Editing a nanobody against a DUF3850 domain-containing protein

The surface this nanobody covers on its target, a DUF3850 domain-containing protein, consists of two loops and parts of the neighbouring helices. It mixes hydrophobic side chains, accessible backbone and several acidic residues. All structures and outcomes described here come from computation, not from measurement.

Target sequence: MFRLWGKIWKDNHLLKDTVICDDSEDTRTHKIFRGLESICYEMDLGNPIWLESTVRHFKKHGKARFYQDNFIEQIDFDYLEIQVIEEDDE

Starting nanobody: EVQLVESGGGVVQPGRSLRLSCAASGFTISNYFMHWVRQAPGKGLEWIGNIRKDGRTRYNPSLKSLVTISRDDSTNTLYLQMNSLRAEDTAIYYCARDGFRIYDSGYWGKGTLVTVSS

Predicted starting complex, target first:
């Protein structure tokens, strides 16, 4: 089961979170982007922009953080973080 | 090819209303979050608001009472209604679609200039 954890942070406090589960037959990349879209929809956000730094951090640490610069819209928190917490078997 | 073309800008008197249009082609606007953003002379970008896939809207709190975003799915067109215009509303107004891919800053129109002048 693929599981993606979405978290909203402000002033070093976790404001809210959600976990998206995906057991479909699909690529890891598709599941990450679809899971991010679902997290954003639940949190009433548009999809953030993946900047070069965002991608590099995700590849290195398994976490992506989306700050104000990653959003077209104005946000009232410091960042949205996503993290893969469970991978598909096989 | 994705295109966004804003129109309806021009010179308006303070206190008047204006409706801007954004004609979209190459995609269906109801499948994306669509945004209005403006840039006043010498200032940074200011997010005005968006309309979501399901038609719900969200606005910059400082502009909430002055603007309304809508869309017409049959004409694939996004609208921005602005009321009680003031000189500080002078800006280039852009429509934008969210991006979905790595390094995708979204798709932006060229903008339409609104000048509020007495």

Residues are numbered sequentially along each chain shown, not by an antibody scheme. The binder meets the target with its three variable loops, CDR1, CDR2 and CDR3, and with part of its framework. Each trial is made on, and compared with, the current lead, which at first is the starting nanobody.

Trial 1 is Arg101Tyr + Asp104Asn, in CDR3. Arg101 has no stable contact with the target, and Asp104 only grazes target Ile49 and Trp50. The predicted effect is positive, and the pair enters the current lead. Tyr101 rests against target Ile49 and forms a backbone-to-backbone hydrogen bond with Trp50, while Asn104 stays marginal. Binder Phe100 also gains contact with target Phe33, although binder Asp98 now sits near the like-charged target Glu73. Better seating of the loop by tyrosine is a plausible reason, but the two edits cannot be credited separately.

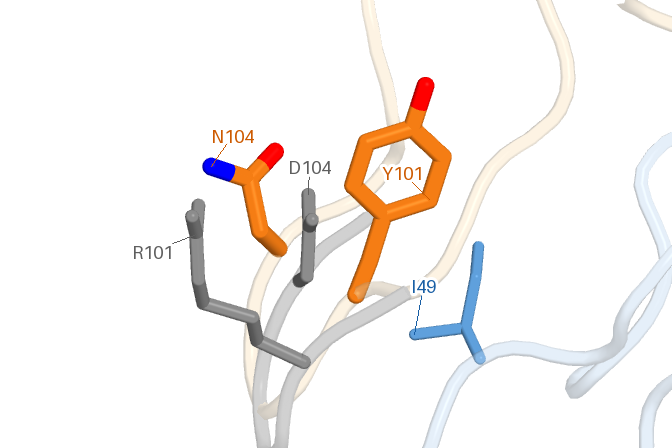
Arg101Tyr + Asp104Asn beside target Ile49, with old side chains in gray, new ones in orange and the target's residues in blue. Only one of the repeated predictions is pictured each time, with dashes for its possible hydrogen bonds; a bond that most other predictions lack is treated as absent in the text.

Trial 2 is Arg58Lys, in CDR2. The arginine forms a salt bridge with target Glu73 and a hydrogen bond to the backbone of Gln74. The variant is predicted to bind more tightly and becomes the current lead. Lys58 keeps the salt bridge and bonds instead to the backbone of target Asp44, against which binder Arg52 loses its packing. Lysine's compact charged tip may fit better between the two target loops.

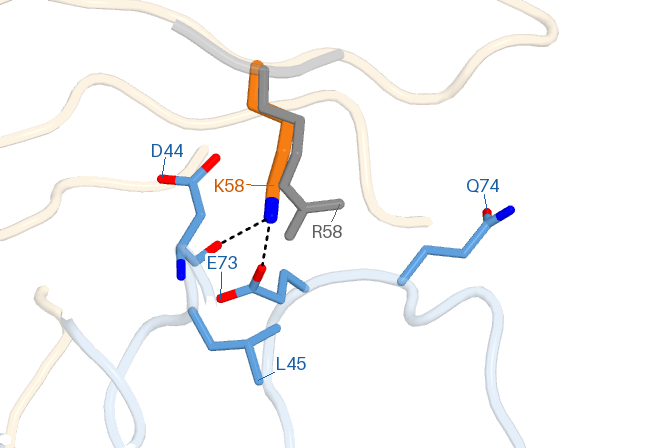
Arg58Lys with target Asp44, Leu45, Glu73 and Gln74.

Trial 3 is Arg97Trp + Ser105Leu, in CDR3. Arg97 brushes target Ile72, and Ser105 brushes target Ile49. The pair is predicted to weaken binding greatly and is dropped. Neither new side chain finds a lasting partner. Binder Tyr101 shifts from target Ile49 to Phe33, which binder Phe100 no longer contacts. The added bulk may distort the loop from its ends, though either edit could be responsible.

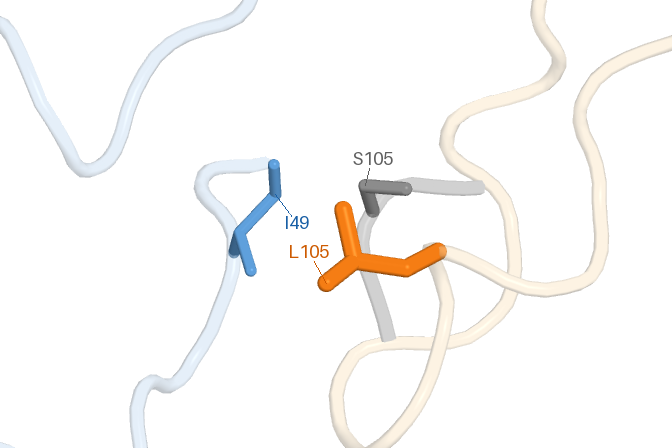
Ser105Leu with target Ile49.

Trial 4 is Phe100Arg, replacing a CDR3 ring that lies against Phe33 on a target helix. The predicted effect is negative, so Phe100 stays. Arginine gains a salt bridge with target Glu37, but binder Tyr101 loses both its contact with target Ile49 and its backbone bond to Trp50. The new charge pair apparently cannot repay the lost hydrophobic contact and the disturbance next door.

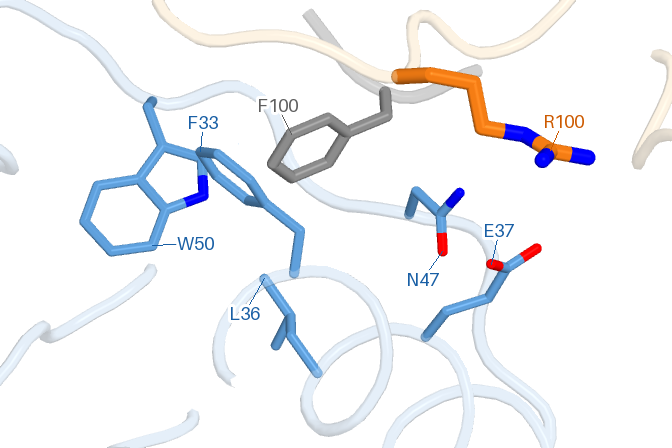
Phe100Arg with target Phe33, Leu36, Glu37, Asn47 and Trp50.

Trial 5 is Asp98Leu + Tyr103His, in CDR3. Asp98 sits against target Gly46 and hydrogen-bonds to the backbone of Asn47. Tyr103 pairs its backbone with target Trp50 and covers Leu51, Glu52 and Val55. This design is predicted to bind far more weakly and is set aside. Leu98 meets target Ile72 instead, His103 only skims Glu52, and binder Lys58 and Asn60 lose hydrogen bonds. Despite new contacts with target Tyr41, two anchors seem to be lost at once, and their shares cannot be separated here.

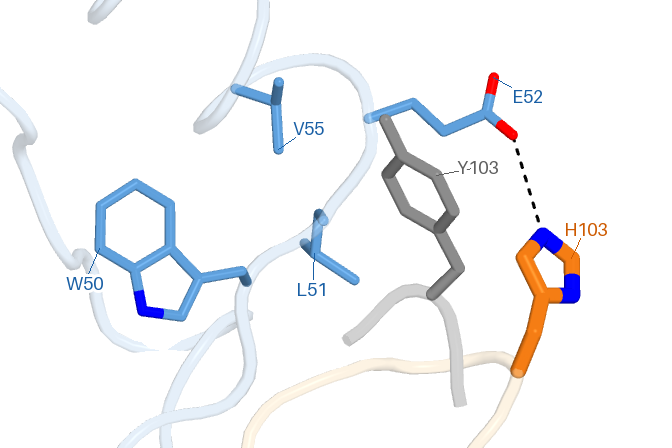
Tyr103His with target Trp50, Leu51, Glu52 and Val55.

Trial 6 is Ile102Val, at a CDR3 position that contacts target Phe33 and Trp50. Predicted binding is essentially unchanged, and the current lead keeps isoleucine. Valine, one carbon smaller, holds Trp50 but not Phe33, which suggests that the reach to Phe33 adds little.

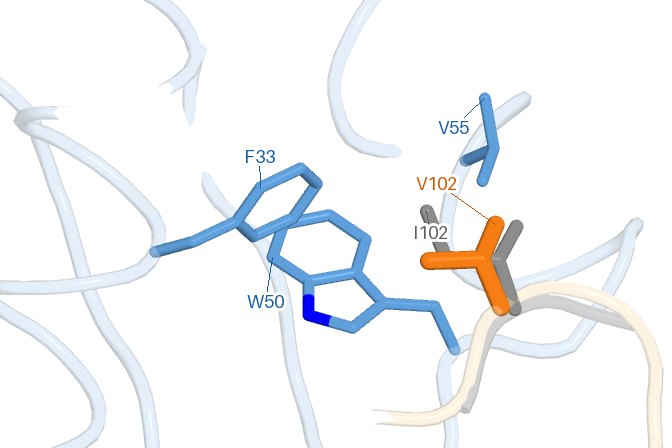
Ile102Val with target Phe33, Trp50 and Val55.

Trial 7 is Phe33Ile, at the binder's own Phe33 in CDR1, which rests on target Leu45 and Gly46. The edit is predicted to strengthen binding and joins the current lead. Ile33 touches those residues only lightly, but binder Asp98 gains a hydrogen bond to target Asn47, and binder Phe100 reaches target Leu36. The benefit may be indirect, with the smaller side chain letting CDR3 settle against the target.

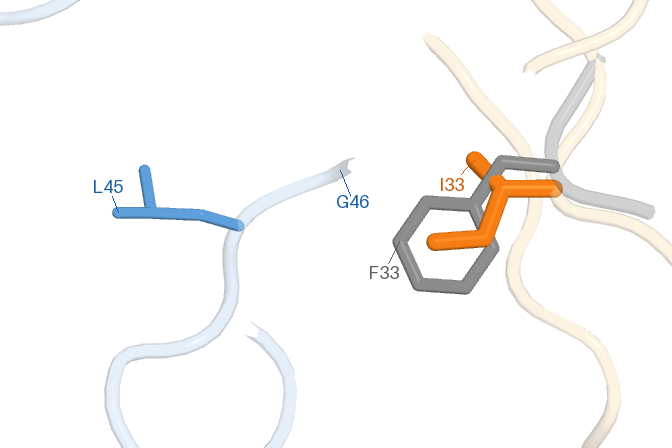
Binder Phe33Ile with target Leu45 and Gly46.

Trial 8 is Tyr103Thr. The tyrosine spans target Leu51, Glu52 and Val55 and shares a backbone hydrogen bond with Trp50. The predicted effect is strongly negative, and the edit is discarded. Threonine makes no persistent contact, and binder Tyr101 also loses its hold on target Ile49 and Trp50. The large ring probably keeps this stretch of CDR3 positioned for backbone pairing.

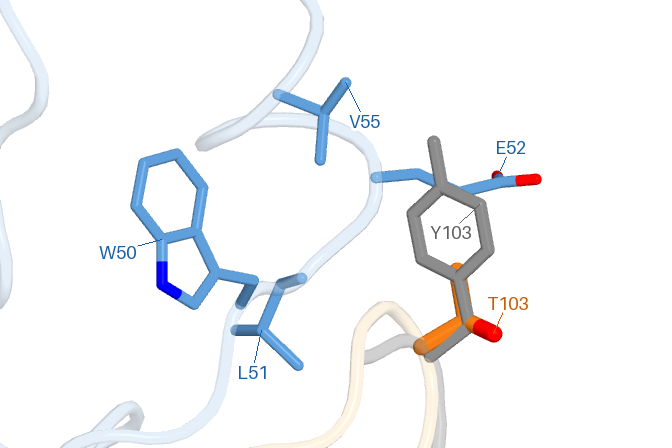
Tyr103Thr with target Trp50, Leu51, Glu52 and Val55.

Trial 9 is Lys58His. The lysine links the backbone of target Asp44 with the charged side chain of Glu73. The variant is predicted to bind more weakly, leaving the current lead as it is. Histidine hydrogen-bonds to Asp44 but forms no salt bridge, likely because it is shorter and mostly uncharged at neutral pH.

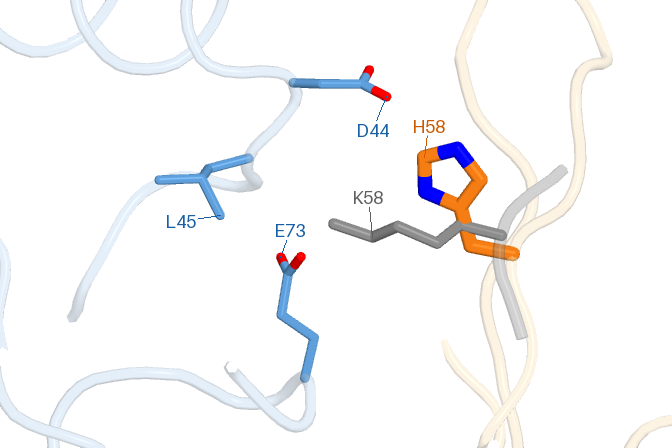
Lys58His with target Asp44, Leu45 and Glu73.

Trial 10 is Phe100Trp. In the current lead, Phe100 nestles against target Phe33, Leu36 and Asn47. The edit is predicted to weaken binding and is not kept. Tryptophan retains Phe33 and Asn47 but trades Leu36 for target Arg34 and Glu37. The larger ring seems to fit the hydrophobic spot less well and to spread onto charged neighbours.

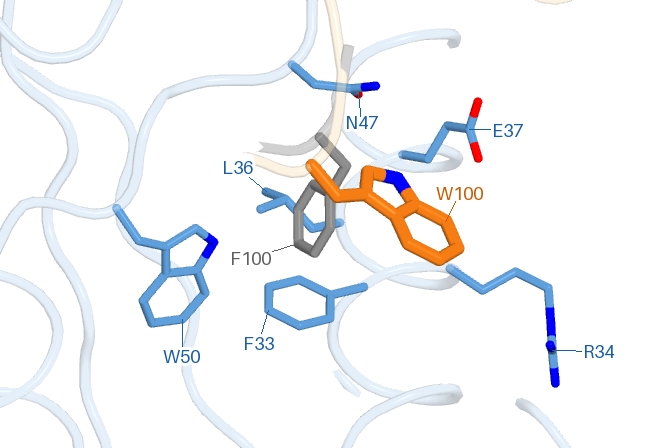
Phe100Trp with target Phe33, Arg34, Leu36, Glu37, Asn47 and Trp50.

Trial 11 is Lys58Gln, again replacing the lysine between target Asp44 and Glu73. The predicted effect is negative, and lysine remains. Glutamine preserves the bond to the Asp44 backbone but not the Glu73 salt bridge. Binder Arg52 also loses its salt bridge to Asp44, while binder His35 gains contact with Glu73. As with histidine, a hydrogen bond alone appears insufficient in this acidic area.

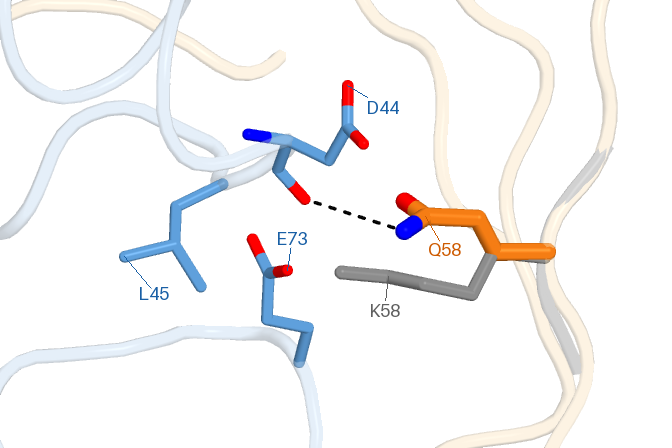
Lys58Gln with target Asp44, Leu45 and Glu73.

Trial 12 is Ile33Val, where the binder's isoleucine lightly touches target Leu45 and Gly46. The design is predicted to bind much more weakly, so Ile33 stays. Valine has no consistent contact, and binder Asp98 loses the hydrogen bond to target Asn47 gained in trial 7. With both phenylalanine and valine faring worse, an intermediate size may be preferred, though the contacts do not fully explain so large a drop.

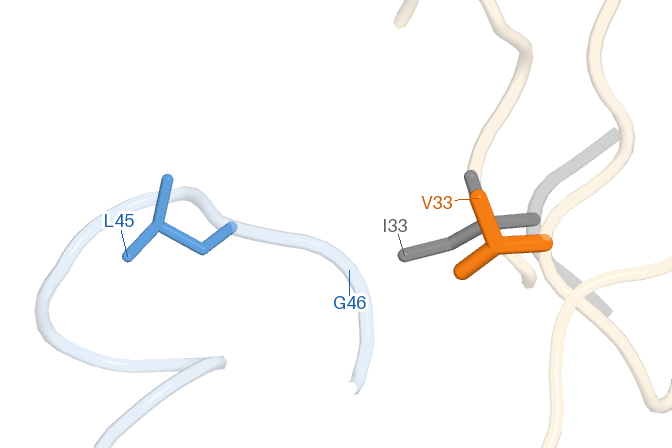
Ile33Val with target Leu45 and Gly46.

Trial 13 is Ile33Val + His35Phe, in CDR1. Ile33 grazes target Leu45 and Gly46, and His35 leans on target Ile72. The predicted effect is strongly negative, and neither edit is carried forward. Val33 just reaches Gly46, and Phe35 contacts Ile72 and Glu73. Binder Asn60 loses its bond to target Gln74, and binder Tyr101 leaves target Ile49. Since Ile33Val alone is already very costly, His35Phe evidently fails to rescue it, but its own effect is unclear.

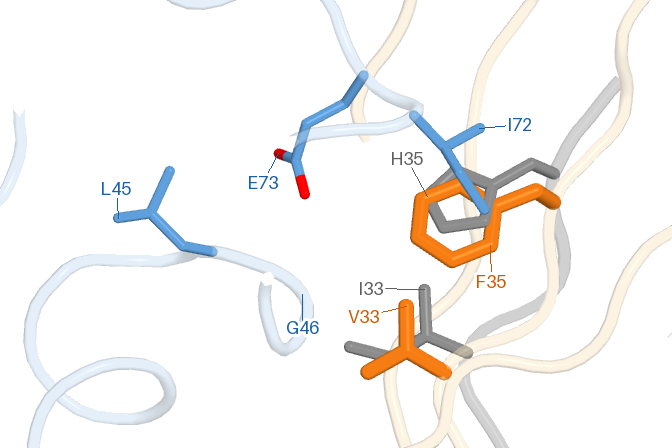
Ile33Val + His35Phe with target Leu45, Gly46, Ile72 and Glu73.

Trial 14 repeats Ile102Val, now with Ile33 in the current lead. Ile102 still lies against target Phe33 and Trp50. The predicted effect is again neutral, and isoleucine is retained. Valine once more keeps only Trp50, supporting the idea that this is the more important contact.

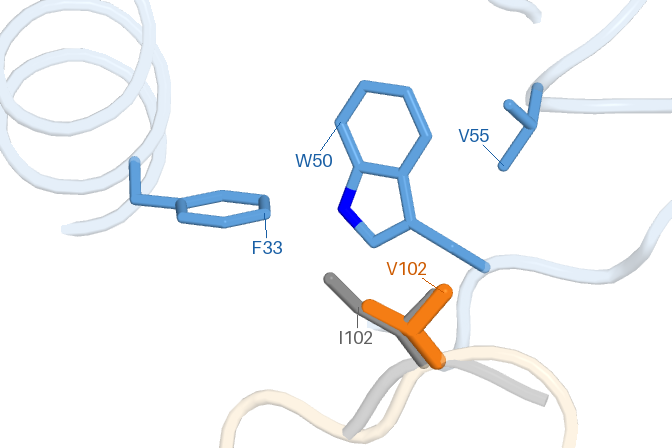
Ile102Val with target Phe33, Trp50 and Val55.

Trial 15 is Ile102Gln, at the same contact with target Phe33 and Trp50. This edit is predicted to weaken binding and is dropped. Glutamine settles on neither ring. Binder Tyr101 and Tyr103 both lose their backbone bonds to target Trp50, and Tyr101 comes away from Ile49. Isoleucine and valine are hydrophobic and branch close to the backbone, favoring an extended chain, and either property may support the flanking bonds.

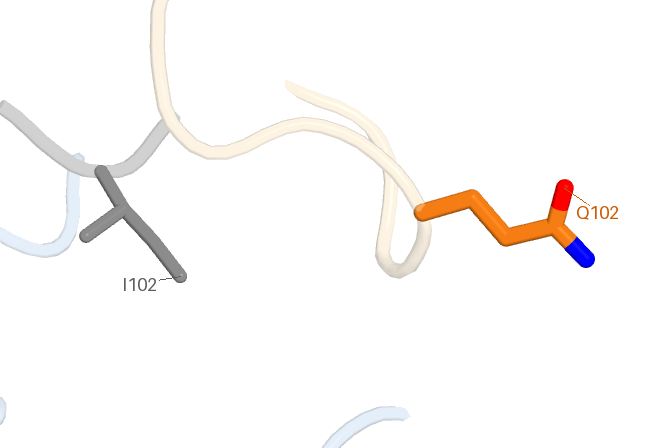
Ile102Gln, with the old binder laid onto the new pose and no target residue near enough to draw.

Trial 16 is Phe100Asn + Tyr101Gly. Phe100 contacts target Phe33, Leu36 and Asn47, while Tyr101 covers target Ile49 and pairs with the Trp50 backbone. The variant is predicted to bind far more weakly, and the current lead stands. Both new residues make only glancing contacts, and binder Asp98 loses a hydrogen bond to target Asn47. Removing both rings probably costs buried surface, and glycine may loosen the loop, but the contributions are not separated.

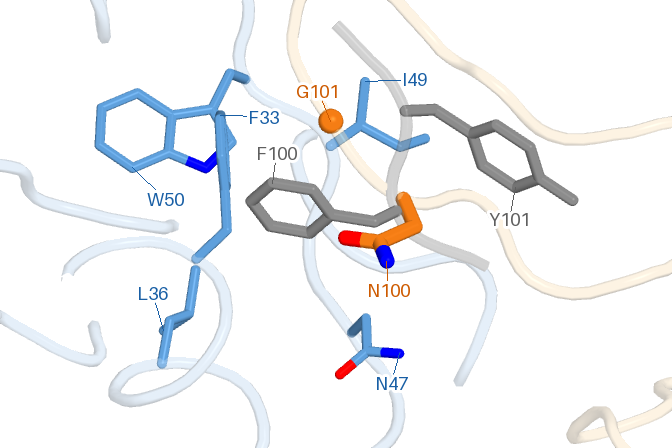
Phe100Asn + Tyr101Gly with target Phe33, Leu36, Asn47, Ile49 and Trp50.

Trial 17 is Phe100Thr, changing only the ring that meets target Phe33, Leu36 and Asn47. The predicted effect is negative, and phenylalanine is kept. Threonine merely skims Asn47. Binder Tyr101 moves from target Ile49 to Phe33 and loses its bond to Trp50, and binder Asp98 loses a bond to Asn47. New contacts from binder Gly99 and Asn104 apparently do not compensate as the loop rearranges around the vacated space.

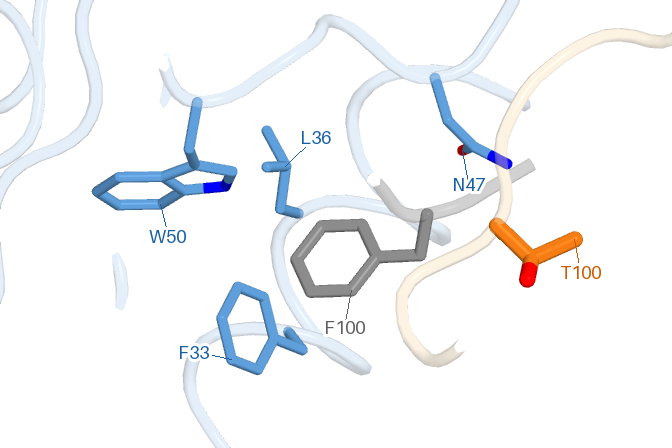
Phe100Thr with target Phe33, Leu36, Asn47 and Trp50.

The best design overall is the one from trial 7, carrying Phe33Ile + Arg58Lys + Arg101Tyr + Asp104Asn. It is predicted to bind far more tightly than the starting nanobody, and its interface is modelled with confidence.

Final nanobody: EVQLVESGGGVVQPGRSLRLSCAASGFTISNYIMHWVRQAPGKGLEWIGNIRKDGRTKYNPSLKSLVTISRDDSTNTLYLQMNSLRAEDTAIYYCARDGFYIYNSGYWGKGTLVTVSS

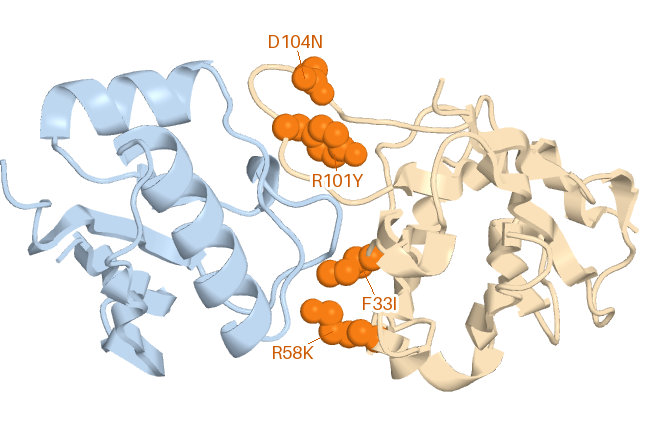
The whole final complex, with the target in pale blue, the binder in pale orange and side chains that differ from the start as orange spheres.

Against this target, the predictions favor a hydrophobic CDR3 stretch that pairs its backbone with target Trp50. That means phenylalanine at binder position 100 against target Phe33 and Leu36, tyrosine at 101 over Ile49, isoleucine or valine at 102 on Trp50, and tyrosine at 103 across Leu51, Glu52 and Val55. Nearby, they favor isoleucine at binder position 33, which accompanies an extra hydrogen bond from binder Asp98 to target Asn47.

At the acidic part of the surface they favor positive charge, especially binder Lys58 between target Asp44 and Glu73. Binder Arg52 and Lys53 pair with target Asp44 and Glu37, and binder His35, Trp47 and Trp108 surround target Ile72, though no trial isolates their roles. The predictions disfavor neutral replacements at binder position 58, valine at 33, glutamine at 102, small side chains at 103, larger, charged or small polar ones at 100, and bulky hydrophobic residues at 97 and 105 together. A new contact counts for little in these models when it unseats CDR3 from target Ile49 and Trp50.